The starting design was a nanobody (VHH) that sat across helix, strand and loop residues of its target, a VOC domain-containing protein.

Target sequence: MAQYISHISLIVADYDQAITFYTQILGFELVEDTRLSDDKRWVLVKPKGQAGCSLLLARAATPEQMKAVGNQSGGRVFLFLYTDDFWRDYNMLLGKGVQFVRPPQEFDYGIVAVFADLYGNLWDLLQPA

Starting nanobody: EVQLVESGGGVVQPGGSLRLSCAASGFTVSNYRMSWVRQAPGKGPEWVSSIFYLLGLTLYADSVKGRFTISRDNSKNTLYLQMNSLRPEDTALYYCAKEAYGGNNIDYSSQGTLVTVSS

The two are predicted to dock like this:
């Protein structure tokens, strides 16, 4: 395979606040944090445990980009976080104050709940069957 | 029934201060992204500030950064906007809003309170 998705951009209001949520609340790894200029940083976070796609934390710089903060997918689920132990991760996130807008449901394909990140972007937490 | 009732508007001289309040009922303010929006005469709505549900996060439009402070009091279920060093261009109808998860959609907003900054 000669191509892969390396990063997905996530519009953030502030680099450090977003790093705190994604690393300390969600448990993601900070892959890189490099200053590119006085106003711009290259910040990558990703789930621990596997190689794969990272989130590029991109700070909103215009009024139009600021409108995208919390609105990556127009009210739909933005990303799907797969886990090997749903209840472990669900209870950990609850204990850290993460809002679950849809409670856990069991389906033939797995266990899923929907949570909001720091800005209100929606994520599935999913353990596949 | 969700309701948002704001107060604290009025007339103030340049350089003055006002504190706006927004009392909420029917939901818990700290569980949602809450915002202040203003609309100056003859102009469209302008987002002013937000407070997020987690980590004490706040965000401000550049035009008000350093002068305005958004906060909330969970025991009173009330959102505040402290406005300092007011300028004539801050003159507007100010309202508070509860935002829906997953988007930048305002679920509910208050009717607004007029702030006039003039000599």
């Amino acid at each position: 395979m000669a191509q892969y998705i390396s990063h997905i951009s996530l519009i953030v209001a502030d680099y450090d606040q977003a790093i705190t949520f994604y690393t300390q609340i969600l448990g993601f790894e900070l892959v890189e944090d490099t200053r590119l200029s006085d106003d711009k940083r290259w910040v990558l976070v990703k789930p621990k445990g596997q190689a794969g796609c990272s989130l590029l934390l991109a700070r909103a710089a215009t009024p139009e980009q600021m409108k995208a903060v919390g609105n990556q997918s127009g009210g739909r689920v933005f990303l799907f976080l797969y886990t090997d132990d749903f209840w472990r991760d669900y209870n950990m996130l609850l204990g850290k104050g993460v809002q679950f807008v849809r409670p856990p449901q069991e389906f033939d394909y797995g266990i899923v709940a929907v949570f909001a990140d720091l800005y209100g972007n929606l994520w599935d937490l999913l353990q596949p069957a | 029934e969700v309701q948002l009732v704001e107060s604290g508007g009025g007339v103030v001289q340049p350089g003055g201060s006002l504190r706006l309040s927004c009392a909420a009922s029917g939901f818990t303010v700290s569980n949602y992204r809450m915002s202040w929006v203003r609309q100056a005469p003859g102009k469209g709505p302008e987002w002013v500030s937000s407070i997020f549900y987690l980590l004490g996060l706040t965000l401000y439009a550049d035009s008000v950064k350093g002068r305005f402070t958004i906060s909330r009091d969970n025991s009173k279920n009330t959102l505040y906007l402290q406005m300092n060093s007011l300028r004539p261009e801050d003159t507007a109808l100010y309202y508070c809003a509860k935002e829906a998860y997953g988007g930048n959609n305002i679920d509910y907003s208050s009717q607004g309170t007029l702030v006039t900054v003039s000599s």

All structures and outcomes here were computed, and none was checked by experiment. Numbering is sequential along each chain and follows no antibody scheme.

The binder's Leu54 and Leu55 lay against a hydrophobic patch around target Phe21, with binder Leu57 on target Gln17 and Leu118. Elsewhere the nanobody leaned heavily on the target's main chain, hydrogen-bonding to it through its own Arg33, Tyr53, Gly102 and Gly103. Each mutant was made from, and compared with, the best design so far, the incumbent.

## Mutant 1: position 59

Phenylalanine in place of Leu59 was predicted to impair binding severely. The leucine had rested on target Ala13 and Met66, whereas the mutant could not be placed reliably. The rigid ring was probably too large for that spot.

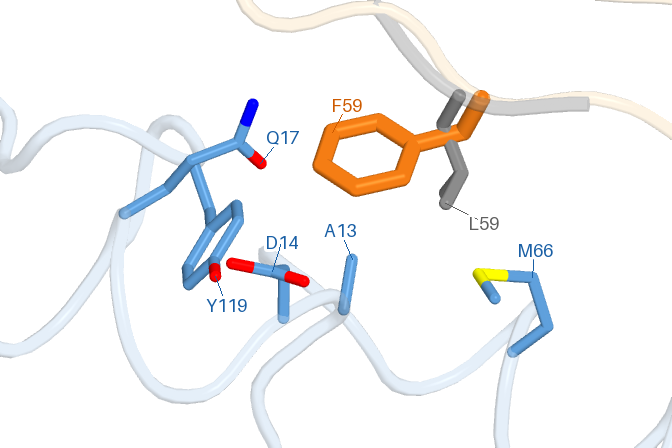
Phenylalanine in place of Leu59 near target Ala13 and Met66, with the old side chain gray, the new one orange and target residues blue. The close-ups each come from a single predicted structure, whose polar contacts are dashed; the text follows the consensus of the predictions, so the two can differ.

## Mutant 2: position 102

Tyrosine in place of Gly102 was expected to reduce affinity greatly. The glycine had made backbone-to-backbone hydrogen bonds with target Gly75 and Gly120, an approach that presumably left little room for a side chain. No dependable binding mode emerged.

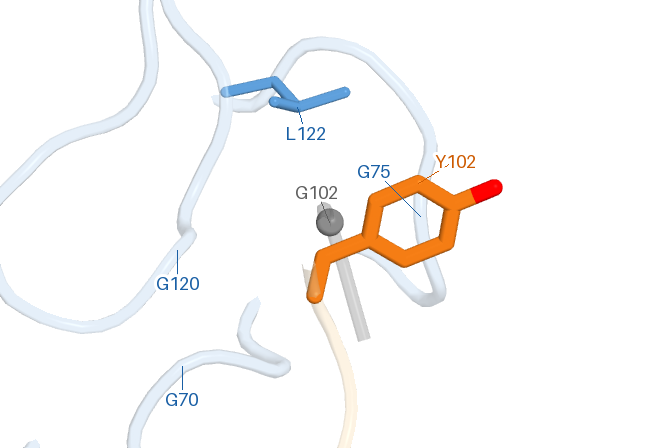
Tyrosine in place of Gly102, beside target Gly75 and Gly120.

## Mutant 3: positions 53 and 54

With serine in place of Tyr53 and tyrosine in place of Leu54, the modelled interface deteriorated sharply. Tyr53 had lain on target Val98 and Gln99 and hydrogen-bonded to the backbone of Gln99 and Ala116, while Leu54 had met target Phe21 and Gly97. The mutant's placement was uncertain, and the two effects could not be separated.

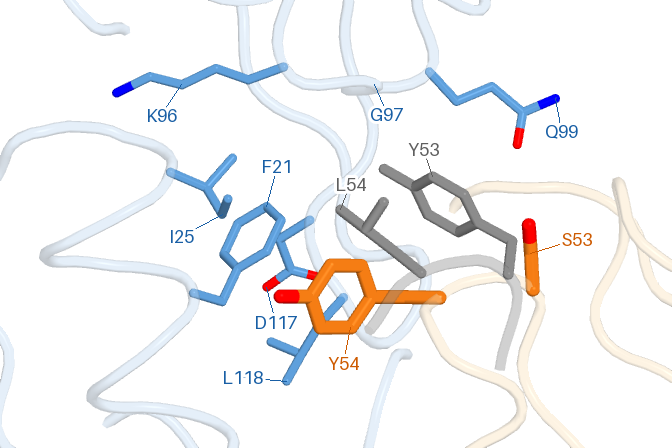
Serine in place of Tyr53 and tyrosine in place of Leu54, near target Phe21 and Gln99.

## Mutant 4: position 53

Glutamate in place of Tyr53 was far inferior by the score, and gave no convincing complex. A carboxylate would supply neither the ring's packing surface nor its hydroxyl donor, and would probably be costly to bury.

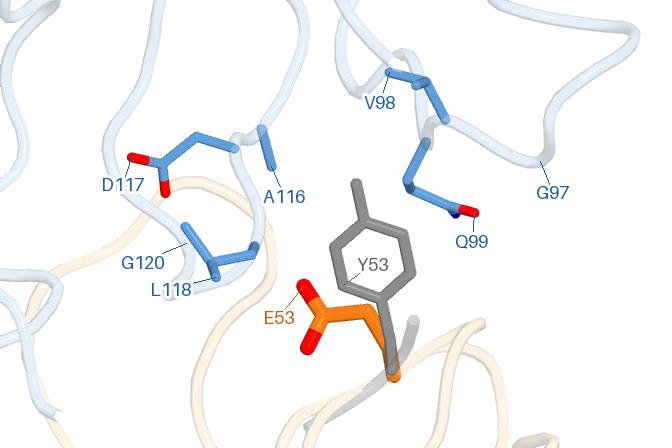
Glutamate in place of Tyr53, overlaid on the earlier design's pose, near target Gln99 and Ala116.

## Mutant 5: positions 102 and 104

Tryptophan in place of Gly102, with threonine in place of Asn104, was predicted to impair binding heavily. No trustworthy pose remained. Asn104 had only grazed target Asn71, so crowding of the glycine's backbone bonds seemed the likelier cause.

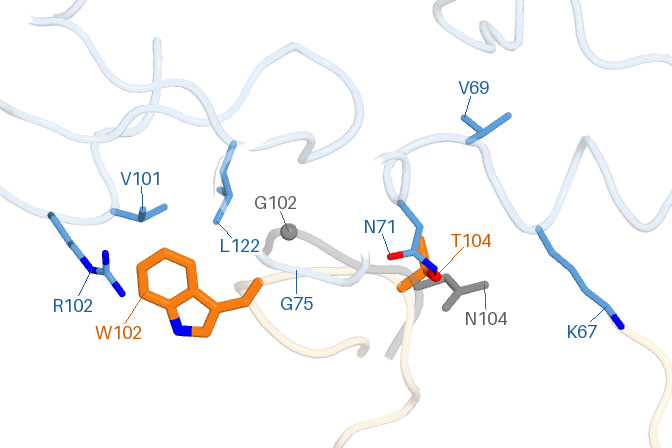
Tryptophan in place of Gly102 and threonine in place of Asn104, near target Asn71 and Gly75.

## Mutant 6: positions 59 and 103

Histidine in place of Leu59 and tyrosine in place of Gly103 were together expected to reduce affinity. The histidine still met target Ala13 and Met66. The tyrosine lay on target Gly74 and Gly75, but the backbone bond to target Gly70 was gone. Binder Tyr53 and Leu55 also lost target Val98 and Phe21, respectively, suggesting a wider shift.

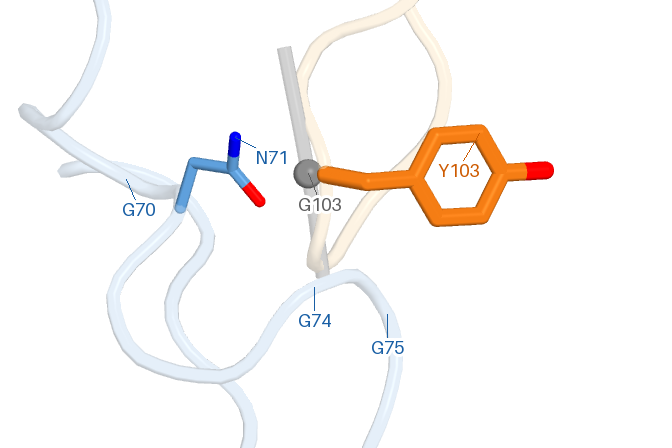
Tyrosine in place of Gly103, beside target Gly70, Gly74 and Gly75.

## Mutant 7: positions 55 and 57

With phenylalanine in place of Leu55 and alanine in place of Leu57, the modelled interface improved, and this mutant became the incumbent. The ring kept target Phe21 and Ile25 and added Thr20 and Leu118. The alanine gave up the leucine's packing and merely brushed target Gln17. Binder Leu54 now reached target Leu118, and binder Leu59 reached target Val69. Either the broader ring or the room freed at 57 could have helped.

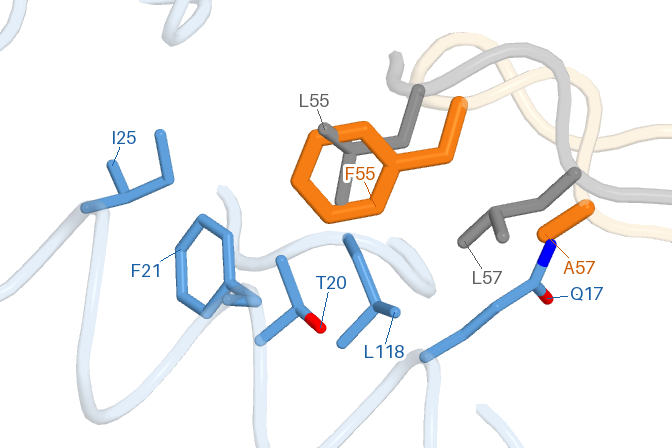
Phenylalanine in place of Leu55 and alanine in place of Leu57, near target Gln17, Phe21 and Leu118.

## Mutant 8: position 104

Tyrosine in place of Asn104 was much inferior by the score. In the new incumbent, the asparagine had hydrogen-bonded to the backbone of target Lys67. The tyrosine only skimmed target Asn71, and binder Phe55 lost target Ile25. A compact polar group apparently suited this stretch of main chain better.

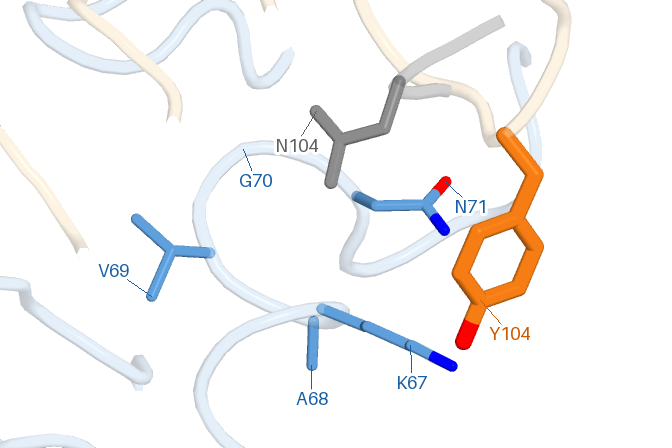
Tyrosine in place of Asn104, near target Lys67 and Asn71.

## Mutant 9: positions 57 and 104

Leucine in place of Ala57, with serine in place of Asn104, was predicted to impair binding. The leucine found target Tyr119, but the serine lost the bond to target Lys67, and binder Phe55 slipped off target Thr20 and Ile25. Renewed bulk at 57 may have displaced the ring, though either mutation could have been responsible.

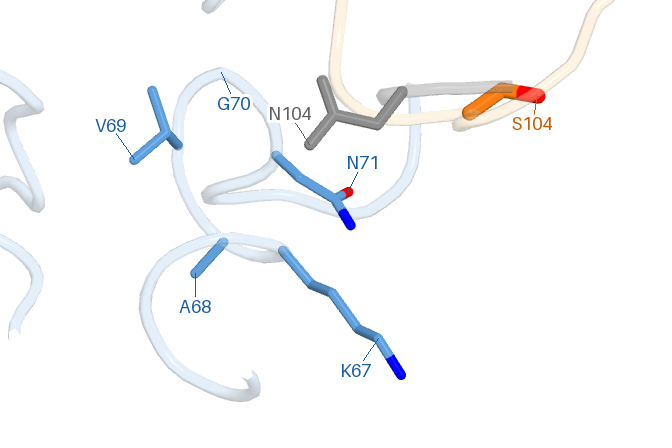
Serine in place of Asn104, near target Lys67, Val69 and Asn71.

## Mutant 10: positions 102 and 103

Serine in place of Gly102 and threonine in place of Gly103 were expected to reduce affinity drastically, leaving no reliable pose. Gly103 had been in only light contact, while Gly102 still held target Gly75 and Gly120. Even a small side chain at 102 may have been too much.

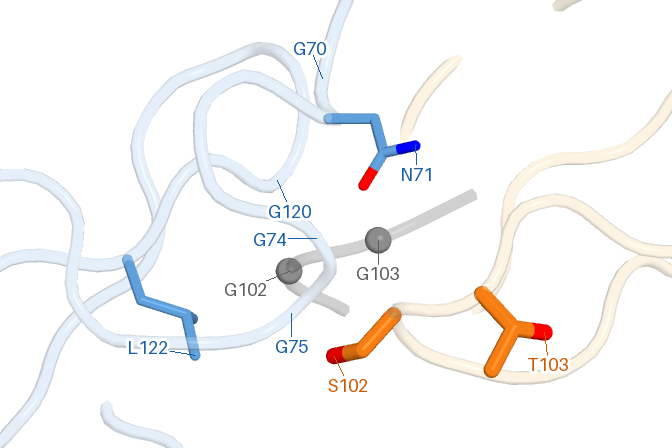
Serine in place of Gly102 and threonine in place of Gly103, near target Gly70, Gly75 and Gly120.

## Mutant 11: position 53

With serine alone in place of Tyr53, the modelled interface deteriorated badly, and the binder's position became uncertain. Serine was presumably too short to reach the backbone of target Gln99 and Ala116, or to replace the ring's packing against Gln99, Asp117 and Leu118.

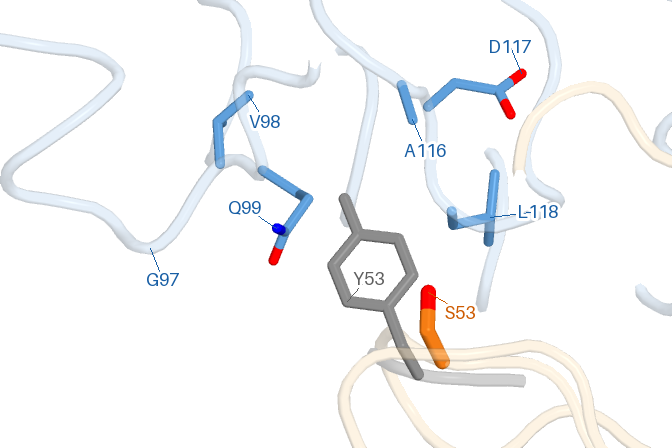
Serine in place of Tyr53, near target Gln99, Ala116 and Leu118.

## Mutant 12: positions 31 and 103

Lysine in place of Asn31 and asparagine in place of Gly103 were predicted to improve binding, and both were carried forward. Each turned a glancing contact into a closer one. Lys31 lay against target Gln99, perhaps thanks to its longer reach. Asn103 made a backbone hydrogen bond to target Asn71 and settled on target Gly74 and Gly75. Binder Tyr53 also gained packing against target Ala116. Neither mutation could be credited alone.

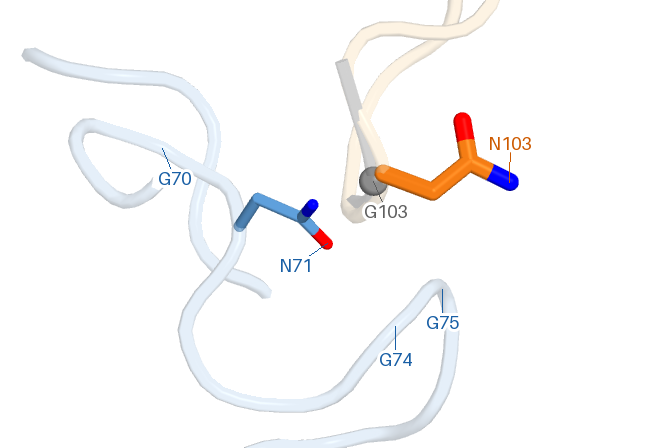
Asparagine in place of Gly103, beside target Asn71, Gly74 and Gly75.

## Mutant 13: positions 103 and 104

Valine in place of Asn103, with serine in place of Asn104, was inferior by the score. The valine kept target Gly74 but lost Gly75 and the bond to Asn71. Asn104 had bonded to the backbone of target Lys67 and Val69, and the serine retained only Lys67. A thinner polar network plausibly explained the decline.

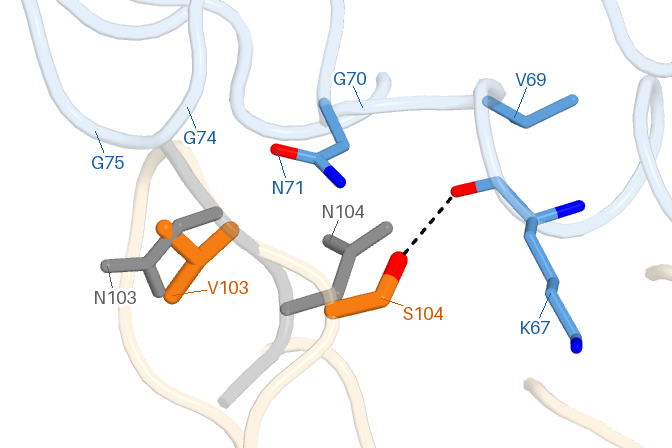
Valine in place of Asn103 and serine in place of Asn104, near target Lys67, Val69 and Gly74.

## Mutant 14: positions 54 and 103

Threonine in place of Leu54 and glutamine in place of Asn103 were expected to reduce affinity substantially. The threonine traded hydrophobic contact with target Phe21 and Leu118 for a hydrogen bond to target Gln99, and the glutamine hardly engaged the target loop. Despite some new packing, binder Tyr53 lost its bonds to the target backbone, which may have been especially costly.

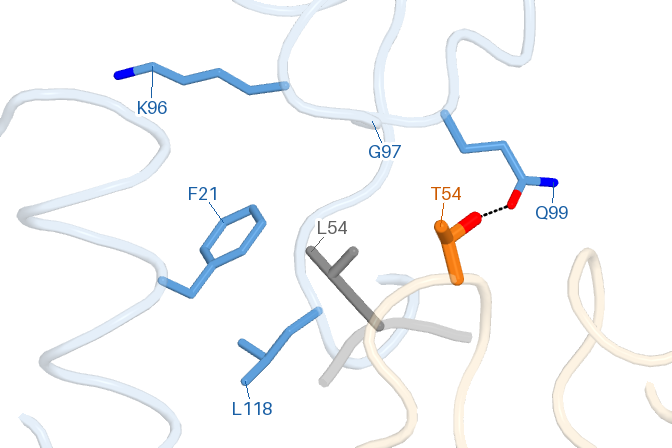
Threonine in place of Leu54, near target Phe21, Gln99 and Leu118.

## Mutant 15: positions 31 and 102

Threonine in place of Lys31, with arginine in place of Gly102, was predicted to impair binding severely. No credible complex resulted. Losing the lysine's contact with target Gln99 may have contributed, but the outcome matched every earlier replacement of Gly102.

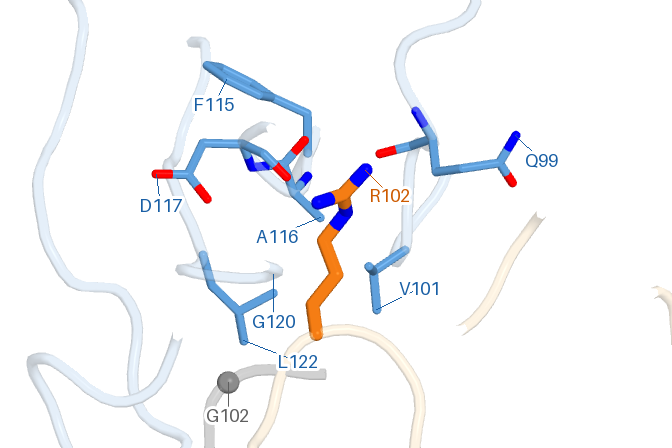
Arginine in place of Gly102, overlaid on the earlier design's pose, near target Ala116, Gly120 and Leu122.

## Mutant 16: position 55

Leucine in place of Phe55 was expected to enhance affinity, making this reversion the incumbent. The leucine kept target Thr20, Phe21 and Ile25, gave up Leu118 and gained a backbone hydrogen bond to target Gln17, although binder Asn104 lost its bond to target Lys67. The smaller side chain may have let the loop sit closer. This hinted that Ala57 had driven the gain in mutant 7, though the background had since changed.

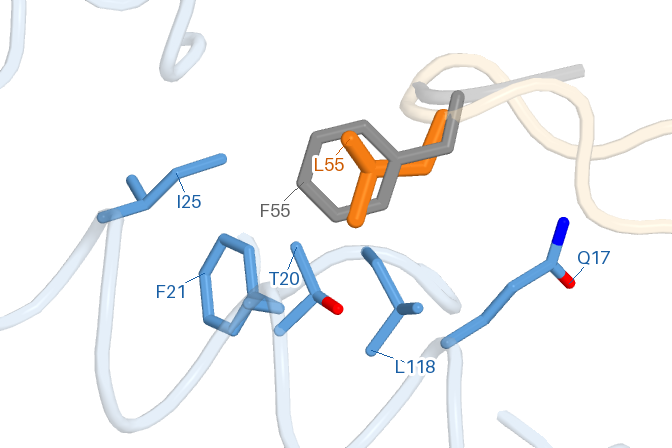
Leucine in place of Phe55, against target Gln17, Thr20, Phe21 and Ile25.

## Mutant 17: positions 55 and 56

With threonine in place of both Leu55 and Gly56, the modelled interface deteriorated greatly. Thr55 met only target Leu118, and Thr56, like the glycine, scarcely reached target Gln17. Binder Ala57 took over the backbone bond to Gln17, so lost hydrophobic cover of target Thr20, Phe21 and Ile25 seemed the likeliest cause.

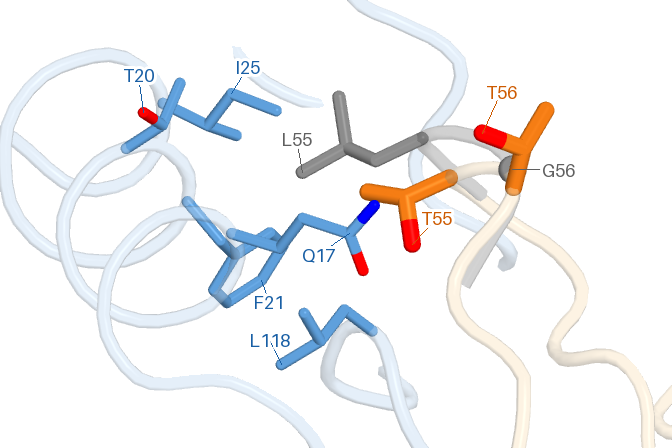
Threonine in place of both Leu55 and Gly56, near target Gln17, Phe21 and Leu118.

## Mutant 18: position 54

Tyrosine in place of Leu54 was inferior by the score. It touched target Phe21, Ile25 and Leu118 just as the leucine had, but binder Leu55 lost target Thr20, Phe21 and its bond to Gln17. The ring probably fitted at its neighbour's expense.

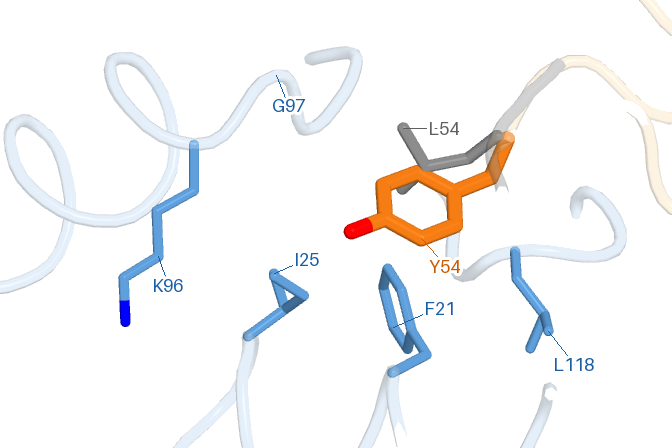
Tyrosine in place of Leu54, against target Phe21, Ile25 and Leu118.

## The resulting design

Mutant 16 was the best overall, far superior to the start by the score. It carried lysine in place of Asn31, alanine in place of Leu57 and asparagine in place of Gly103, and its interface was predicted with confidence.

Final nanobody: EVQLVESGGGVVQPGGSLRLSCAASGFTVSKYRMSWVRQAPGKGPEWVSSIFYLLGATLYADSVKGRFTISRDNSKNTLYLQMNSLRPEDTALYYCAKEAYGNNNIDYSSQGTLVTVSS

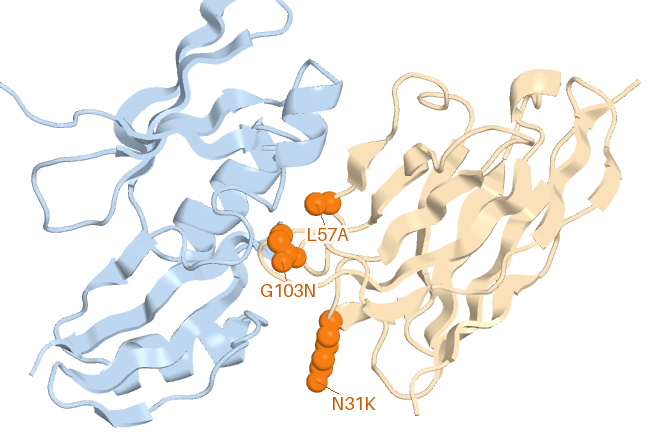
The final complex, with the target pale blue, the binder pale orange and side chains that differ from the start as orange spheres.

The predictions favored a binder that hydrogen-bonded to the target's main chain while covering its hydrophobic patch. The apparent anchors were a tyrosine at 53, reaching the backbone of target Gln99 and Ala116, and a glycine at 102, lying close to target Gly75 and Gly120. Leucines suited 54 and 55, over target Phe21 and Ile25, and 59, against target Ala13 and Met66. Asparagines suited 103 and 104 along the target's glycine-rich loop, although Asn103, like Lys31 and Ala57, was never tested alone. Binder Arg33, Phe52 and Tyr101 also made contacts but were never varied.

The predictions argued against any side chain at 102, short or acidic residues at 53, and small polar ones at 54 or 55. They also disfavored aromatic rings at 54, 59 and 104 and, in the final background, at 55, where snug, moderately sized side chains fared better than added bulk.